Client: Which surface of the target does this nanobody cover? The target is calcium-dependent protein kinase 24-like from Branchiostoma, possibly just one domain.

Target sequence: MASSTDELEQECEKILSDKELFNDYVARMNHWMRLNNGRVIDLFRKFDTNGDSVVSYQEFKEGMQRLGAPCSLAELHLLAKLLDTDNSRTIDYMEFSKGLRYMRKI

Starting nanobody: QVQLQESGGGLVQAGGSLRLSCTTSGLTLSAYTVSWFRQAPGEEREFVGAILGGPGVTDYADSVKGRFTISRDNAKNTFYLQMNSLKTEDTAVYYCAAIGGIFRTDPEDYNYWGQGTQVTVSS

Predicted complex (target, then binder):
């Protein structure tokens, strides 16, 4: 496989430890999300048909890739980690919507 | 097991300075935030400021901007709240708290809390 979970975690640590990489990542993500917010919300609606669905990190990354997010797999993994406040390794709508609001304040 | 422990509280004159510490253990998350909150008697817990652990990005409540600074000593697993130009309205119990991921201003979102340290600013 091109990337394992350990490789993704190492790449996430690299971004988190380098302020320029982190700032560039945040700027790109915020710019794209501003233009695509409705499509991302629709993605979560597909997973939440009964109001109690959650999205795994893998499903989140694959969905964002299909939407054309301008991010590496590691950068998408990092986004999932930044949104996952209880470290459940899943993301629900509340975590997603709250996290995006605070991401934009960076 | 994540544990947070505040120290450095005390009595200080208005216009003075005080440095609070938050010593952490068990924070194994690669993306996490440490935040400071405060609570005066009869009031709700109020956000003071936050730092995202890795890159060191900070945010502050408007009431403390320019007077308070959050920093981290990576070697000691300790976060600091430097409080300058203290006012009597800064009197409160100060808490440090931690959450995975990006910082929040709502105390109900935080999973880990210290026990608090009293800061009293006299005129």
């Amino acid at each position: 496989m091109a990337s394992s979970t350990d490789e993704l975690e190492q790449e996430c640590e690299k971004i988190l430890s380098d302020k320029e990489l982190f700032n560039d990542y945040v700027a790109r993500m915020n710019h794209w999300m501003r233009l695509n917010n409705g499509r991302v919300i629709d993605l979560f609606r597909k997973f939440d048909t009964n109001g109690d669905s959650v999205v795994s990190y893998q499903e989140f990354k694959e969905g964002m890739q299909r939407l054309g997010a301008p991010c590496s797999l590691a950068e998408l993994h990092l986004l999932a980690k930044l949104l996952d406040t209880d470290n459940s390794r899943t993301i629900d709508y509340m975590e997603f919507s709250k996290g995006l609001r605070y991401m934009r304040k960076i | 097991q994540v544990q947070l422990q505040e120290s450095g509280g005390g009595l200080v004159q208005a216009g003075g300075s005080l440095r609070l510490s938050c010593t952490t253990s068990g924070l194994t998350l690669s993306a996490y935030t440490v935040s400071w909150f405060r609570q005066a008697p009869g009031e709700e817990r109020e956000f003071v400021g936050a730092i995202l652990g890795g890159p060191g990005v900070t945010d502050y409540a408007d009431s403390v901007k320019g007077r308070f600074t959050i920093s981290r000593d990576n070697a000691k697993n300790t976060f600091y709240l430097q409080m300058n130009s203290l006012k009597t309205e800064d009197t409160a119990v100060y808490y440090c708290a931690a959450i995975g991921g990006i910082f929040r201003t709502d105390p109900e979102d935080y999973n880990y809390w210290g026990q608090g340290t009293q800061v009293t600013v006299s005129s």

Consultant: It covers a mostly helical surface where hydrophobic side chains lie among lysines, beside a polar loop. Every structure and binding effect here, however believable, is computed rather than measured. Numbering runs sequentially along each chain, with no antibody scheme. Each mutant is built on the working design, the best nanobody so far.

Client: What happens with A31G in CDR1, plus I99F, G101P and N111H in CDR3?

Consultant: They are predicted to diminish binding greatly. Originally, binder I99 and N111 contact the target's T85, while A31 and G101 graze its L82. The mutant has no reliable placement. Proline may distort CDR3, but its effect is not isolated.

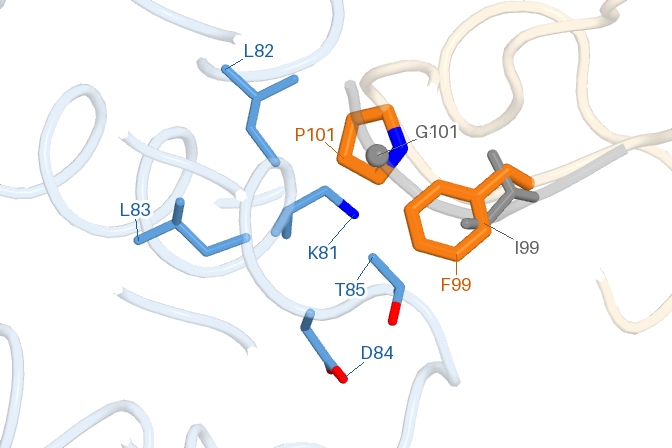
G101P and I99F overlaid on the earlier pose near target K81 to T85, with old side chains gray, new ones orange and target residues blue. These views use one predicted model apiece and draw its polar contacts as dashes; some don't hold up in repeat predictions, and the text doesn't count them.

Client: What about D59T in CDR2 with R104K, D106E and D109E in CDR3?

Consultant: Predicted binding is sharply diminished. Binder D59 and D109 start with salt bridges to target K105 and K98 respectively, while R104 rests against target Y102 and D106 brushes it. The new arrangement is uncertain, though threonine cannot supply aspartate's charge.

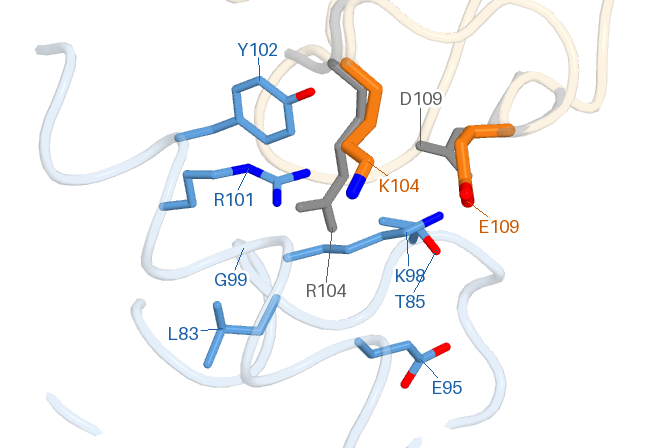
R104K and D109E overlaid on the earlier pose near target K98 and Y102.

Client: And D59R with the CDR3 swap G100S?

Consultant: This pair is also expected to diminish binding heavily, leaving no dependable pose. Binder G100 starts with a backbone hydrogen bond to target T85. Arginine at 59 would face the target's positive K105, so repulsion is a plausible cause.

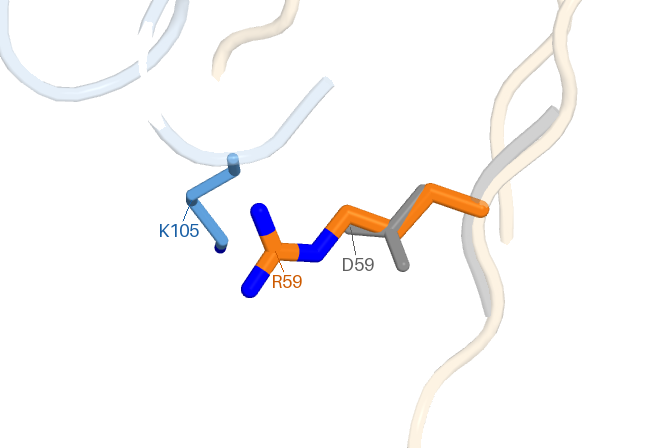
D59R overlaid on the earlier pose beside target K105.

Client: How do R104E and D109N fare?

Consultant: Modelled binding is greatly diminished, and the new contacts are unclear. Both original residues engage target K98, R104 through a hydrogen bond to its backbone and D109 through charge. Glutamate cannot donate that bond, and asparagine is neutral.

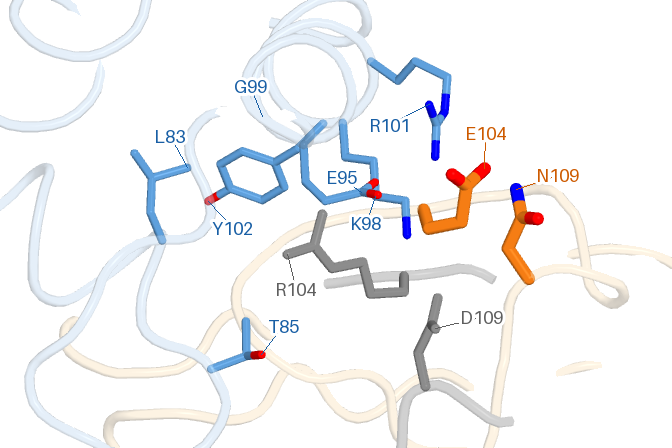
R104E and D109N near target E95, K98 and Y102.

Client: Suppose L52R in CDR2 joins G100A, G101A and I102E?

Consultant: The prediction is severely diminished binding, without a trustworthy pose. Binder L52 originally leans on target F22, and I102 on target I106, so charges probably suit these greasy sites poorly. The alanines might also crowd CDR3 near target L82 and T85.

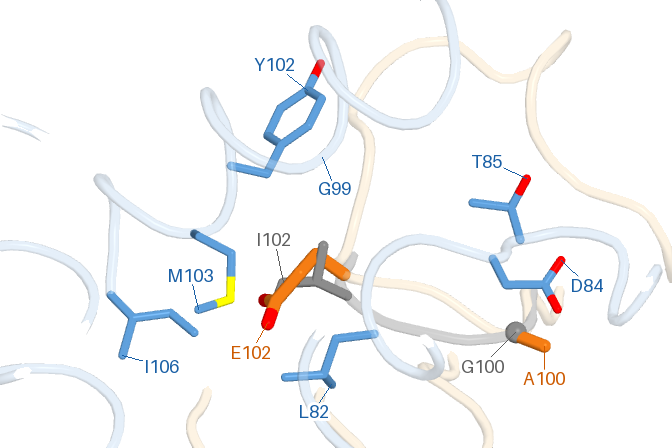
I102E and G100A overlaid on the earlier pose near target L82, T85 and I106.

Client: What does L29N in CDR1 do alongside G100S?

Consultant: The pair is predicted to boost binding and gives the new working design. Binder 29 trades packing against target N87 for a light touch on K81. S100 lies against target T85 and hydrogen-bonds to the D84 backbone, replacing glycine's bond to T85. Elsewhere, the binder gains contacts with target L82, E95 and Y102. Neither swap earns sole credit, but serine's acceptance suggests that D59R was the earlier problem.

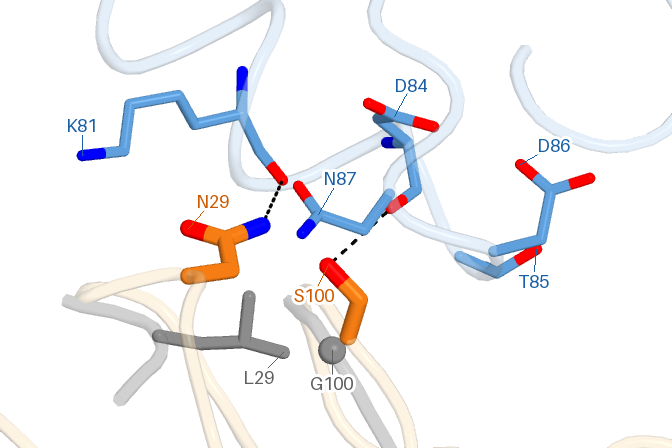
G100S and L29N near target K81, D84, T85 and N87.

Client: How about G54N and P55K in CDR2, with I102Y and F103I?

Consultant: They are predicted to diminish binding steeply, with no clear docking. Beforehand, binder P55 sits against target L16 and F22, and I102 nestles among target G99, Y102, M103 and I106; G54 and F103 make only glancing contact. Tyrosine may be too large for that niche, and lysine too polar for proline's patch.

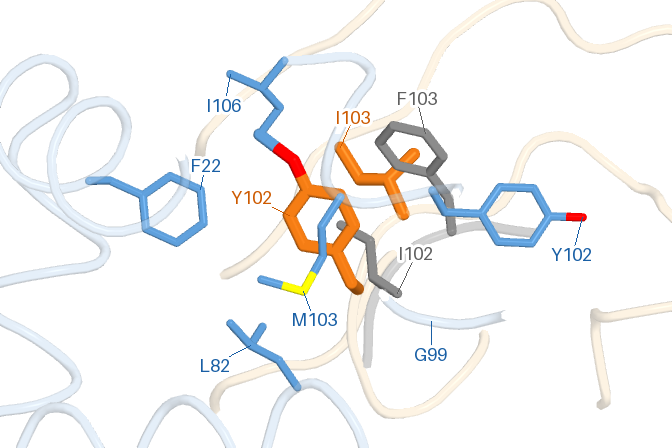
I102Y and F103I near target G99, Y102, M103 and I106.

Client: And P55V with N111Q?

Consultant: Computed binding gets a boost, and both swaps are kept. Unlike proline, valine has a backbone NH, which may explain its new hydrogen bond to the target's L16 backbone. It also contacts target S17, D18, K19 and F22, while binder S30 gains contacts with E13 and L16. Position 111 skims target D86 before and after, so valine seems the likelier contributor.

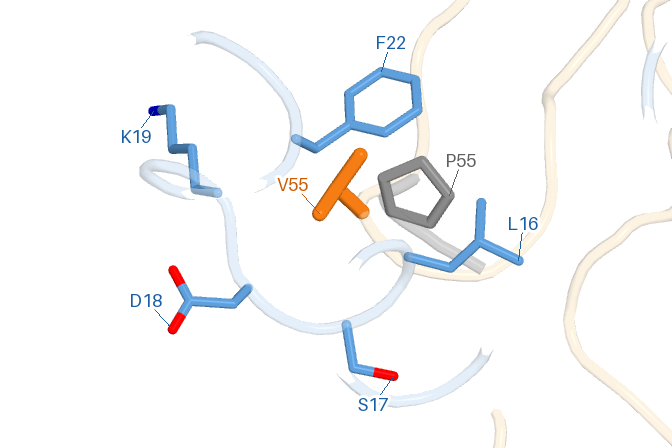
P55V beside target L16 to K19 and F22.

Client: What comes of A31I and D59R?

Consultant: Binding is predicted to be strongly diminished. Binder I31 presses against target L16, K81 and L82, where alanine made little contact. R59 still reaches target K105, but the salt bridge is gone, and binder S30 loses some contacts. The charge reversal is again a suspect.

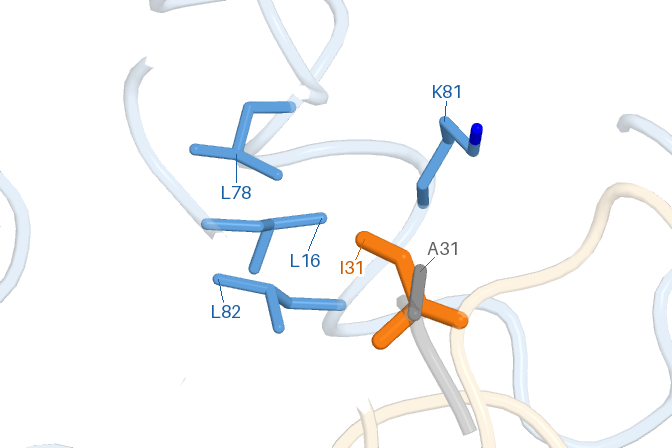
A31I among target L16, L78, K81 and L82.

Client: What of S30V, A31D, G101D and R104Y?

Consultant: These should diminish binding greatly, according to the prediction, and the pose is unresolved. They remove the S30 hydroxyl that bonds to target E13 and the R104 charge now paired with target E95. The aspartates may also be costly to bury near target L16 and L82.

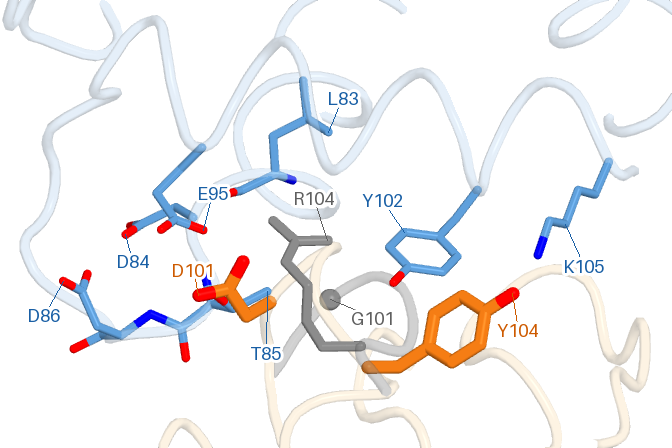
R104Y and G101D overlaid on the earlier pose near target T85, E95 and Y102.

Client: And N29L, A31I, G53W and V55P together?

Consultant: They are predicted to boost binding, and this mutant becomes the working design. I31 again fits against target L16, K81 and L82, plausibly filling space that alanine leaves open, and binder F103 gains packing with target I106. L29 and CDR2's W53 make no lasting contact, where their predecessors made faint ones. P55 gives up valine's backbone bond but covers target L16 and F22. The gain belongs to the combination.

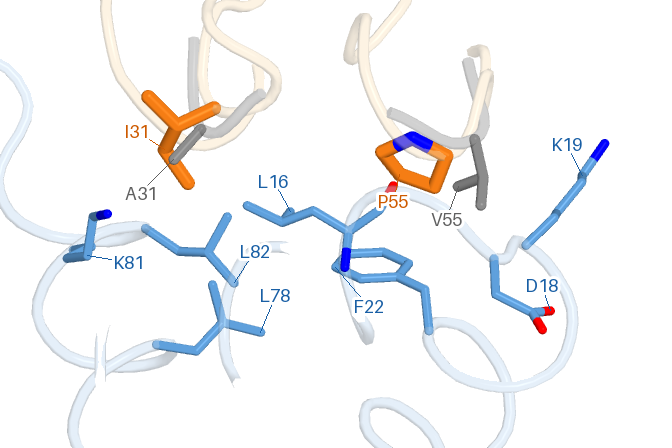
V55P and A31I near target L16, F22, K81 and L82.

Client: How do I99L and F103M compare?

Consultant: Expected binding is much diminished. Leucine retains isoleucine's contact with target T85, but methionine loses the ring's packing against target I106 and only brushes Y102. Binder V57 also loses I106, and S30 shifts from target E13 to K81. Shape may matter here as well as hydrophobicity.

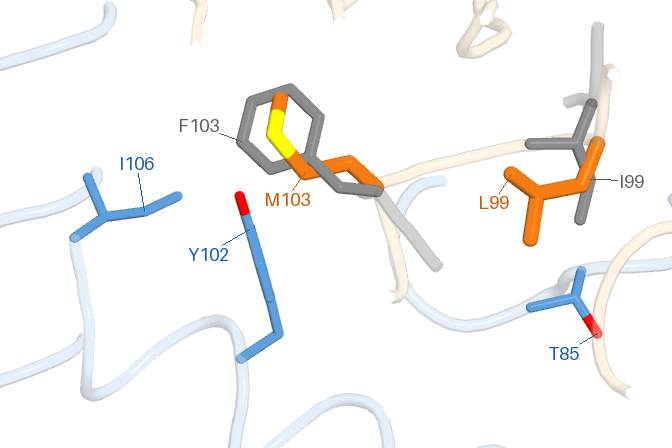
F103M and I99L near target T85, Y102 and I106.

Client: What if P55V comes with I99S?

Consultant: That is predicted to diminish binding substantially. V55 regains its backbone bond to target L16, and S99 replaces packing against target T85 with a bond to its backbone. However, binder D59 loses its salt bridge, and the added hydrogen bonds apparently fail to compensate.

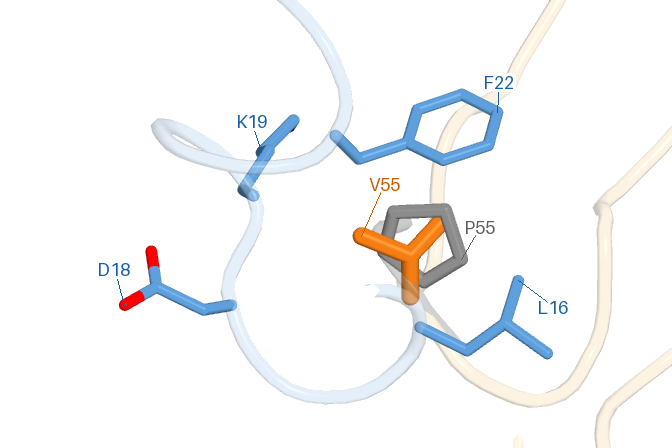
P55V beside target L16, K19 and F22.

Client: What about S100Q and G101L?

Consultant: They greatly diminish predicted binding, and no convincing pose emerges. The small originals lie lightly against the target, S100 at D84 and T85, and G101 at K81 and L82. Larger side chains may not fit, or the loop may need glycine's flexibility.

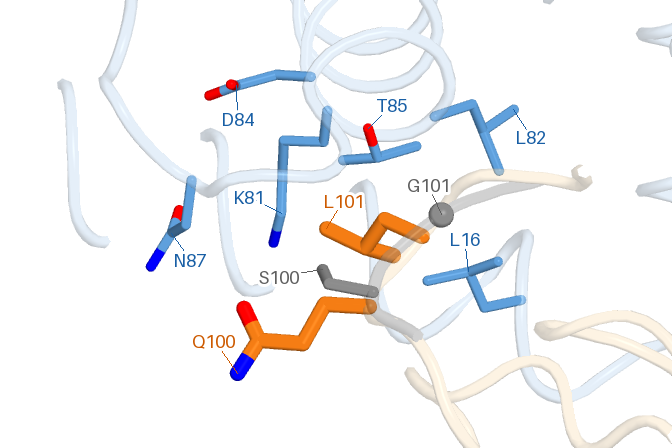
G101L and S100Q overlaid on the earlier pose near target K81, L82, D84 and T85.

Client: And V34I in CDR1 with W53R, P55V and S100G?

Consultant: This set is predicted to diminish binding, though less severely. Positions 34 and 53 have no stable target contact either way, and 100 stays in light contact. V55 bonds to target L16 and spreads along the neighbouring residues, but binder F103 loses target I106, which may contribute.

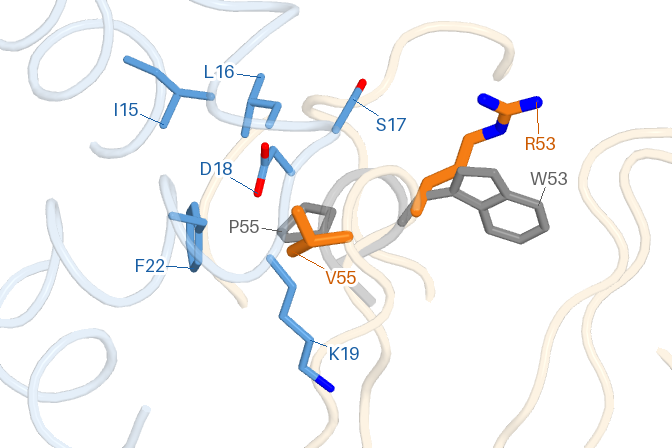
P55V and W53R with target I15 to K19 and F22.

Client: What do P55V and S100G do by themselves?

Consultant: Computed binding is diminished by a wide margin. V55 and G100 form backbone bonds to target L16 and T85, yet the binder loses D59's salt bridge, S30's packing with L16 and V57's with I106. Adding V34I and W53R evidently softens the loss, for reasons their own contacts do not explain.

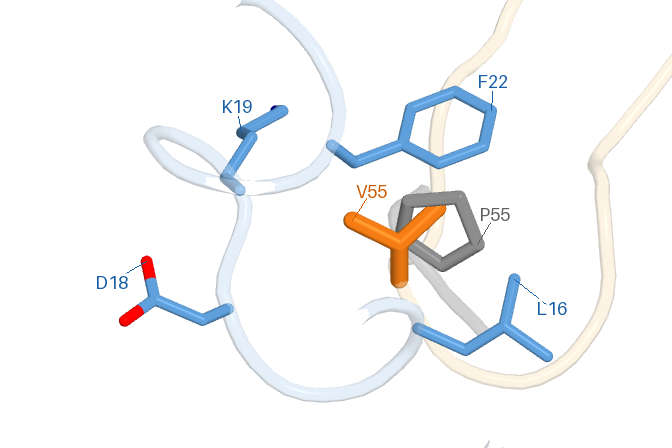
P55V near target L16, D18, K19 and F22.

Client: How does a mutant with P55Y, I99Y, F103L and T105L do?

Consultant: Its binding is predicted to be drastically diminished, and its placement is uncertain. Binder T105, in CDR3, hydrogen-bonds to target Y102, and leucine lacks its hydroxyl. F103L removes the ring beside target I106, while the tyrosines may overfill the sites at target F22 and T85.

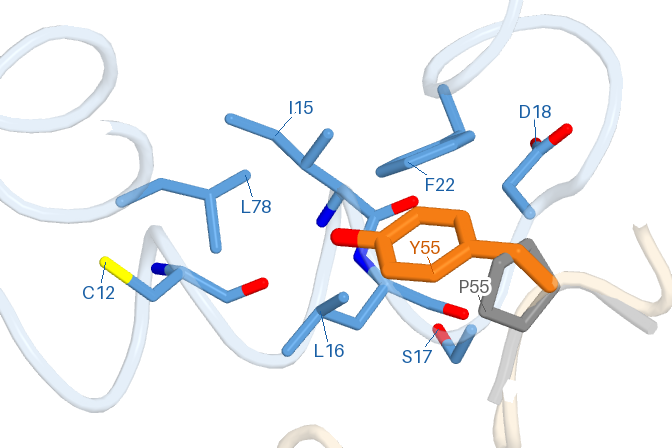
P55Y overlaid on the earlier pose near target L16 and F22.

Client: And L52W with D109E?

Consultant: Modelling has them diminishing binding sharply, with no settled pose. Tryptophan may be too bulky where leucine meets target F22. Glutamate keeps the charge, but its extra length could misalign the salt bridge to target K98.

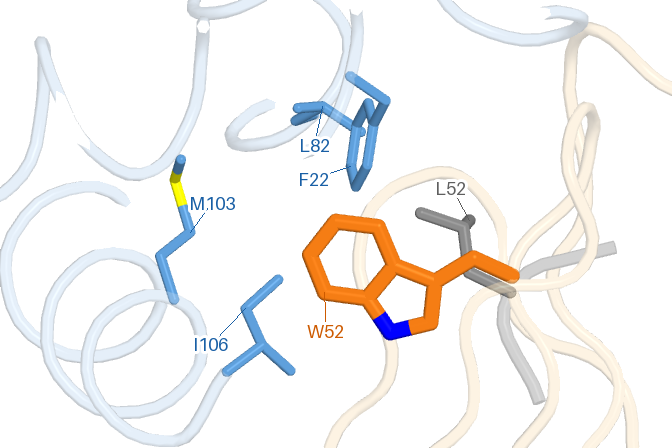
L52W near target F22, L82, M103 and I106.

Client: What follows from S30Y and T105V?

Consultant: They are expected to diminish binding considerably. Y30 finds a hydrogen bond to target E9 but gives up serine's bond to E13. V105 still touches target Y102 without threonine's hydrogen bonds, and binder I102 loses packing with target G99 and Y102 while gaining L82. Since valine resembles threonine in shape, the missing hydroxyl may matter.

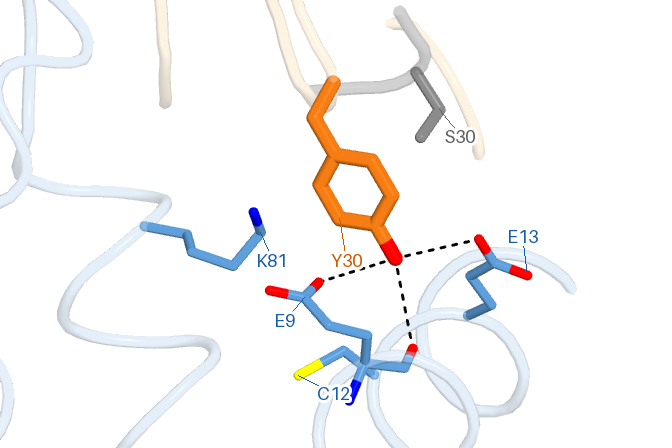
S30Y near target E9, E13 and K81, with the old binder overlaid on the new pose.

Client: Which design is best overall?

Consultant: It is the working design carrying A31I, G53W, G100S and N111Q relative to the start. Together they are predicted to boost binding greatly, with moderate confidence in the modelled interface.

Final sequence: QVQLQESGGGLVQAGGSLRLSCTTSGLTLSIYTVSWFRQAPGEEREFVGAILWGPGVTDYADSVKGRFTISRDNAKNTFYLQMNSLKTEDTAVYYCAAISGIFRTDPEDYQYWGQGTQVTVSS

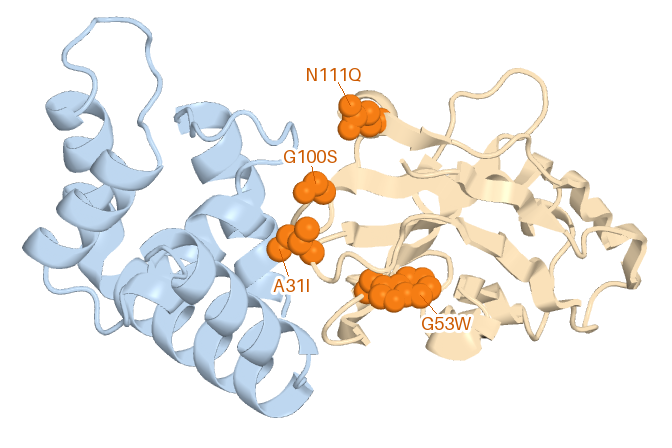
The final complex, with the target pale blue, the binder pale orange and side chains that differ from the start as orange spheres.

Client: So what does this target want from a binder?

Consultant: The predictions favor closely fitted hydrophobic side chains: binder I31 against target L16 and L82, L52, P55 and V57 around target F22, I99 on target T85, and I102 and F103 at target I106. Around these, they favor aspartates at binder 59 and 109 facing target K105 and K98, small hydroxyl residues at 30 and 105 for target E13 and Y102, and arginine at 104 lying against that same tyrosine. Binder 100 and 101 do best small, as serine and glycine.

They disfavor positive charge at 59, charges on the hydrophobic patches, and extra bulk at 52 or 100 to 102. A new hydrogen bond, such as V55's, seems not to pay when other contacts slip. Because the swaps come in groups, each preference for a single position remains an inference.